Client: The target is a TIGR03086 family protein from Actinomycetes.

Target sequence: MFDLTPAAARLADVVRAVGDSDLEAPTPCPDYTVGDLLDHVNGLAVAFTMAAGKTPLEGTASGDASRLPDDFRESIPARLDELARAWRAHEAWEGMTRAGGVDLSGEVAAAVALDEIVLHGWDLAKATGQPFEVEEGLLQVVHGFVSSIGSDDRDGSLFGAAVEVGSNAPLFDRVLGLSGRNPRWGLG

Starting minibinder: MERREYSKEEKKFLRFFHFILNNPGNKEKIKEVIEKLSDEDLKFFKPFLGKDIFSFIEEILER

The predicted pose of the binder on its target:
Amino acid sequence: MFDLTPAAARLADVVRAVGDSDLEAPTPCPDYTVGDLLDHVNGLAVAFTMAAGKTPLEGTASGDASRLPDDFRESIPARLDELARAWRAHEAWEGMTRAGGVDLSGEVAAAVALDEIVLHGWDLAKATGQPFEVEEGLLQVVHGFVSSIGSDDRDGSLFGAAVEVGSNAPLFDRVLGLSGRNPRWGLG
Amino acid sequence: MERREYSKEEKKFLRFFHFILNNPGNKEKIKEVIEKLSDEDLKFFKPFLGKDIFSFIEEILER
């Protein structure tokens, strides 16, 4: 088990600081604006909260800025807080659950939830010019997860190639590279 | 999280799911991936997929 709270709190901080003028900006997710990605994060927070409670939602979490509520700077942080709280329950980590339209063990669902908080937190922070830092222990969890499912097969091109960052790169950059993200996205 | 040994099939499924979540709304790229999945991949994936994703996959693989 690990605690989502520190990462969820950092993502909530990023969300609170998003300006209205940022909402149409591009993100590292090529087809998503900041507003689209905020709605995606909201959907993931709700879906993984329900997964922790063993009352999973049907369907997938796709982002659409037209659905983003005016109070998103309050509502999304509240949902991220609820998500973190839900995954403190030992029962959430046991047995099977469902999220994003997929059956997962509780342990794997928690790892996916952390992965999505960290990676999309970085996406939002880069798109809005904000700092985003994640506790070393949680970065190690995400690194382990992405490494275990990453491009160790010959079909790395099927899901996109990892971005090479060097073995001496900071841990966060190495996680980003394994996920197919360029740590230098948005430099300009 | 304690490192767990995944089967090749489990790794490919989790990689697919991770790809979907990290490429939200990218229908063209998702379509490319789905078209390259083998029949055996899809059989392994089906028990884990919701009806909405399954219907989307069938729509893309219309044959």

Consultant: None of these binders has been made or tested, so the structures and outcomes alike are predictions.

Client: The first step is Asn26Thr, in a binder loop. What happens?

Consultant: It is expected to be a weaker binder, so the starting design remains the incumbent, the best so far. Asn26 grazes the target's Asp31. The threonine variant cannot be placed reliably on the target, which leaves the cause unclear.

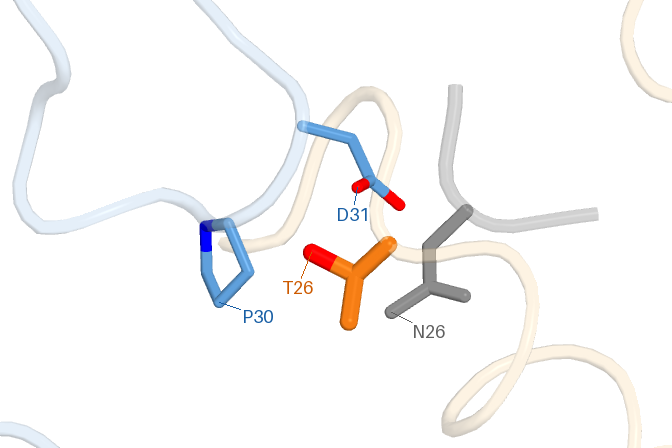
Asn26Thr, with the old side chain in gray, the new one in orange, and target Pro30 and Asp31 in blue. In every panel, a dashed line is a polar contact in that particular model; only those that persist from model to model count as bonds in the text.

Client: And Pro47Lys, in helix 3?

Consultant: Predicted binding is about the same, and the incumbent stays. Proline brushes target Asp103, while lysine finds no lasting partner. The binder shifts, losing backbone hydrogen bonds to target Gly101 and Asp103 but gaining packing through its own Leu37 and Phe56. These changes may cancel out.

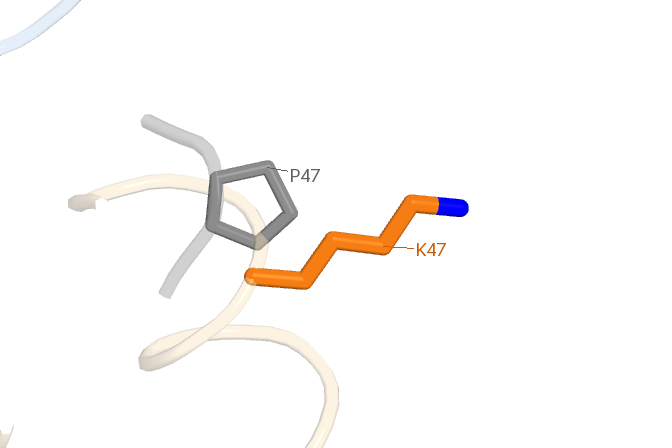
Pro47Lys, with no target residue near enough to draw.

Client: What about Leu14Lys, in helix 1?

Consultant: By the model, it is far less likely to bind. Leu14 rests against target Ile149, and with lysine no dependable binding arrangement emerges. A charge is probably poorly tolerated on this hydrophobic patch.

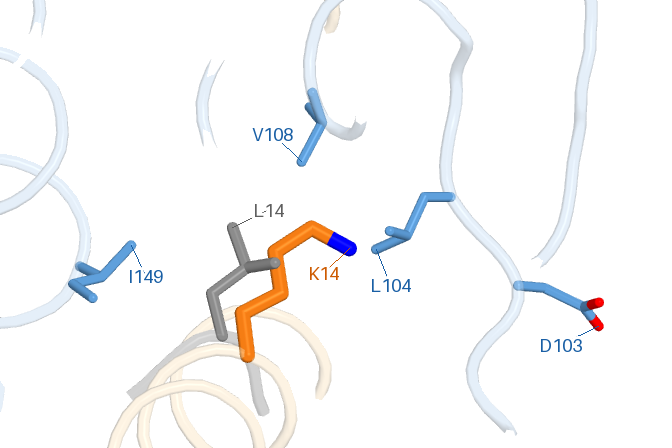
Leu14Lys, with target Asp103, Leu104, Val108 and Ile149.

Client: How does Ile53Leu fare, in helix 4?

Consultant: It is predicted to stabilize the complex and becomes the incumbent. Isoleucine lies against target Thr60 and Gly101, whereas leucine only skims those residues, Gly100 and Val102. Binder Val33 also loses contact with target Leu158, so the contacts do not explain the gain.

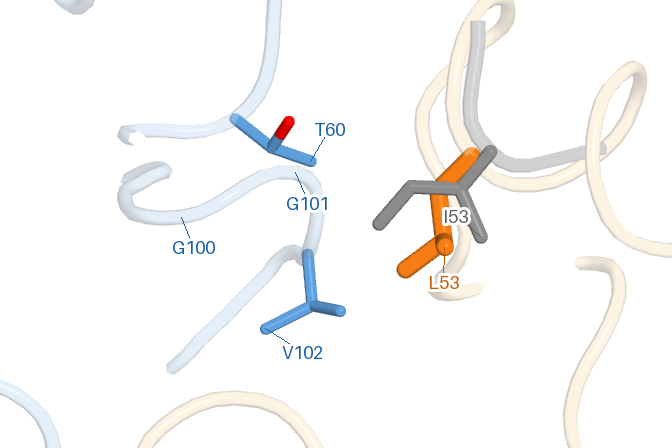
Ile53Leu, with target Thr60, Gly100, Gly101 and Val102.

Client: What does Pro24Ala do, in the loop after helix 1?

Consultant: A much weaker binder is expected. Proline nestles against target Tyr32 and His40, which alanine hardly reaches. Neighboring binder residues gain hydrogen bonds to target Asp31, but these apparently cannot replace the ring's packing or rigidity.

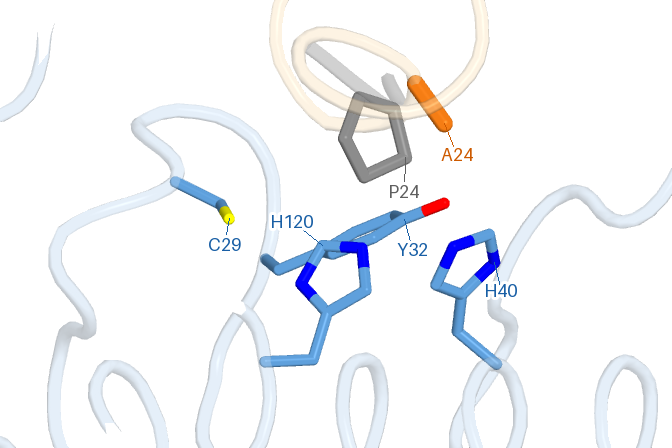
Pro24Ala, with target Cys29, Tyr32, His40 and His120.

Client: And Arg3Leu, near the binder's N-terminus?

Consultant: This is expected to be a stronger binder, and it is carried forward. Arginine makes only glancing contact with target Ser147 and Ser148. Leucine settles against target Phe145 and Ser148, with its backbone hydrogen-bonded to the serine. Binder Met1 also gains backbone hydrogen bonds with target Val141 and Phe145. A nonpolar side chain plausibly anchors the tail along this target helix.

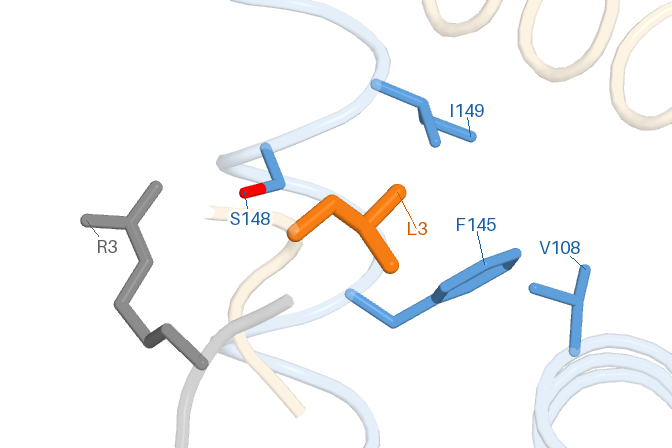
Arg3Leu, with the old binder laid onto the new pose, beside target Val108, Phe145, Ser148 and Ile149.

Client: What comes of Asp52Glu, in helix 4?

Consultant: The model makes it more likely to bind, so it joins Leu3 and Leu53 in the incumbent. Aspartate just reaches target Gly59. Glutamate lies against target Gly59 and Thr60 and hydrogen-bonds to the Thr60 backbone. Since the charge is unchanged, the extra reach is the likely benefit.

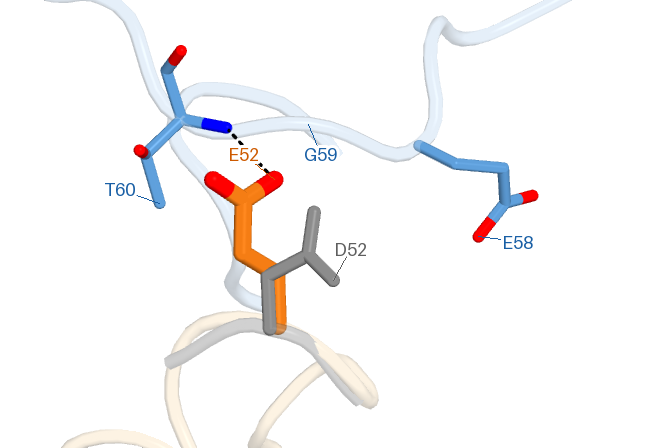
Asp52Glu, with target Glu58, Gly59 and Thr60.

Client: How about Phe17Ile, in helix 1?

Consultant: That is predicted to destabilize the complex severely. The phenyl ring spans target Gly100, Val102, Leu104 and Val112, while isoleucine keeps only Val102. The shorter, branched side chain seems to leave a hydrophobic pocket underfilled.

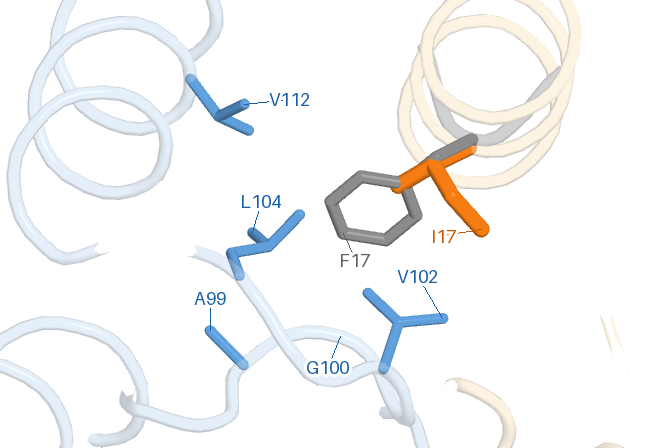
Phe17Ile, with target Ala99, Gly100, Val102, Leu104 and Val112.

Client: And Gly50Thr, in the loop before helix 4?

Consultant: Binding becomes far less likely, by the model. Threonine keeps glycine's backbone hydrogen bond with target Gly101, and even adds hydrogen bonding there and contact with target Arg98. However, binder Met1 and Leu3 lose hydrogen bonds. The local contacts do not explain the drop, though the loop may need a backbone shape that suits glycine.

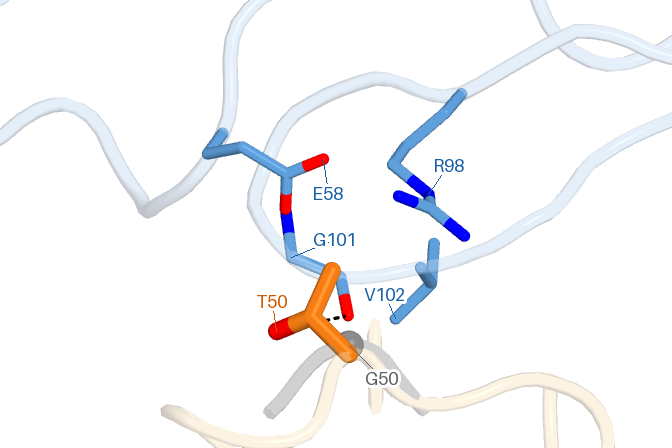
Gly50Thr, with target Glu58, Arg98, Gly101 and Val102.

Client: What is the effect of Phe48Tyr, in helix 3?

Consultant: It is expected to bind much more weakly. Both residues sit against target Asp103 and share a backbone hydrogen bond with it, so nothing local shows why the hydroxyl is costly. Farther away, binder Met1 loses its hold on target Glu107, Val108 and Val141, which may contribute.

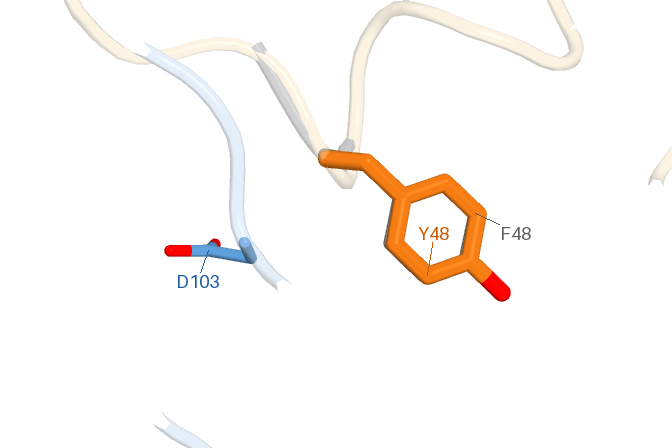
Phe48Tyr, with target Asp103.

Client: And Tyr6Phe, in the N-terminal loop?

Consultant: The prediction is a less stable complex. Phenylalanine keeps tyrosine's contact with target Val108 and adds Ile149, but binder Met1 loses its backbone hydrogen bonds to target Val141 and Phe145. Removing the hydroxyl may reseat the tail less favorably.

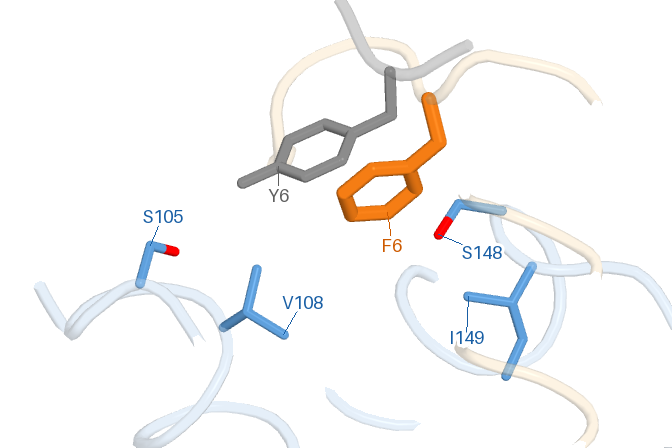
Tyr6Phe, with target Ser105, Val108, Ser148 and Ile149.

Client: What does Pro24Ala do on the present incumbent?

Consultant: Again, a far weaker binder is expected. Proline here fits against target Cys29, Tyr32, His40 and His120, while alanine merely brushes Asp31, Tyr32 and His40. The same result in both backgrounds suggests that the ring itself matters.

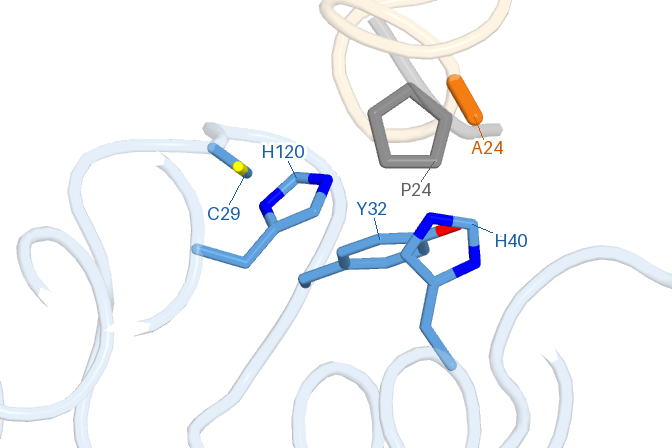
Pro24Ala on the present incumbent, with target Cys29, Tyr32, His40 and His120.

Client: How does Asn22Asp fare, in helix 1?

Consultant: This substitution is predicted to destabilize the complex greatly. Asparagine hydrogen-bonds to target Glu116 and Arg181. Aspartate forms a salt bridge with that arginine, but brings negative charge close to target Asp115 and Glu116. Repulsion and the loss of the amide donor probably outweigh the bridge.

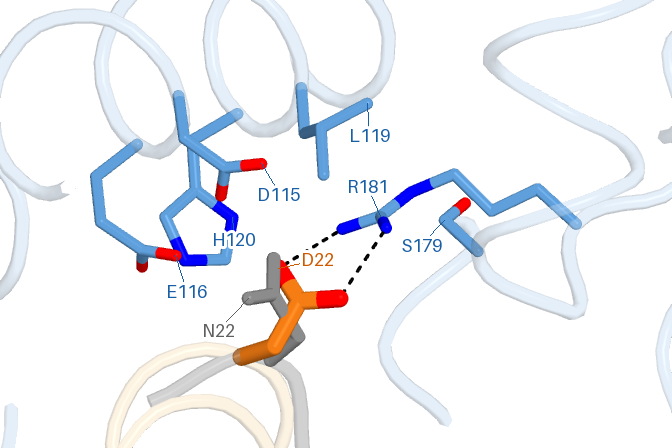
Asn22Asp, with target residues including Asp115, Glu116 and Arg181.

Client: What about Phe17Leu?

Consultant: The model finds it much less likely to bind. Leucine retains the ring's contacts with target Gly100, Val102 and Leu104 but misses Val112. Isoleucine misses it too, so this pocket appears to need the reach or flat surface of an aromatic ring.

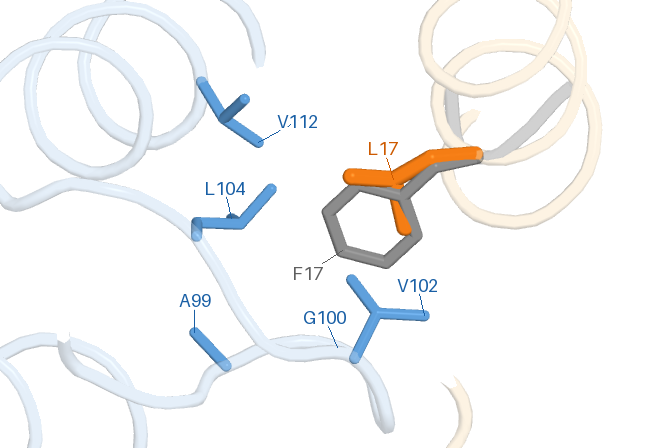
Phe17Leu, with target Ala99, Gly100, Val102, Leu104 and Val112.

Client: And Leu3Ala?

Consultant: This step gives a much weaker predicted binder. Alanine holds no stable contact, giving up leucine's interactions with target Phe145 and Ser148, and binder Met1 loses contacts too. Taken with the original arginine, this suggests the position needs both bulk and nonpolar character.

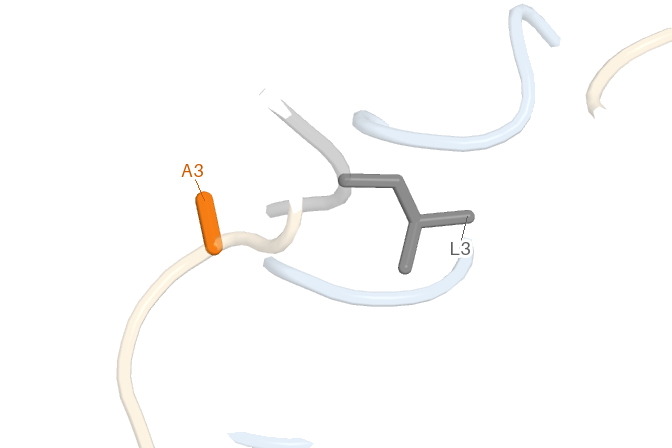
Leu3Ala, with the old binder laid onto the new pose and no target residue near enough to draw.

Client: Which design is best overall?

Consultant: The one carrying Arg3Leu, Asp52Glu and Ile53Leu. It is expected to be a far stronger binder than the start, and its interface is predicted with confidence.

Final sequence: MELREYSKEEKKFLRFFHFILNNPGNKEKIKEVIEKLSDEDLKFFKPFLGKELFSFIEEILER

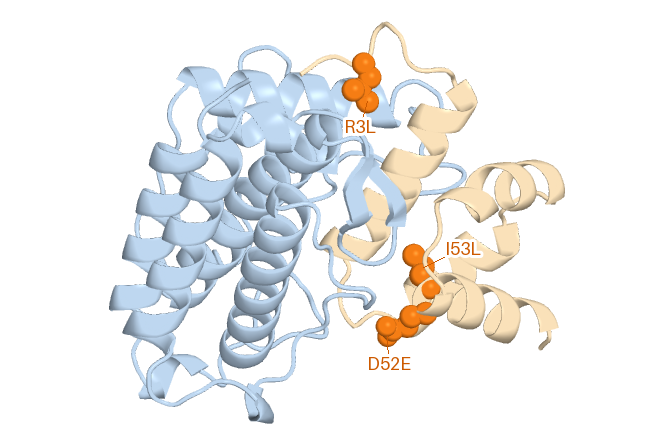
The final complex, with the target in pale blue, the binder in pale orange and the side chains that differ from the start as orange spheres.

Client: So what does this target want from a binder?

Consultant: On binder helix 1, the predictions favor hydrophobic Leu14 against target Val108 and Ile149, aromatic Phe17 reaching target Val112, and neutral Asn22 between target Glu116 and Arg181. Just beyond it, they favor Pro24 against target Tyr32 and His40. The helix also contacts target Phe159 and Asp115, through positions that no step varies.

Around this core, they favor a bulky nonpolar residue at binder position 3 beside target Phe145, and a glutamate at 52 long enough to reach the backbone of target Thr60. Binder Tyr6, Phe48, Gly50 and Leu53 are preferred for less evident reasons. The changes to avoid in the binder are positive charge at 14, negative charge at 22, and smaller side chains at 3, 17 or 24. An added local contact is not enough by itself, as several substitutions gain one and still lower predicted binding.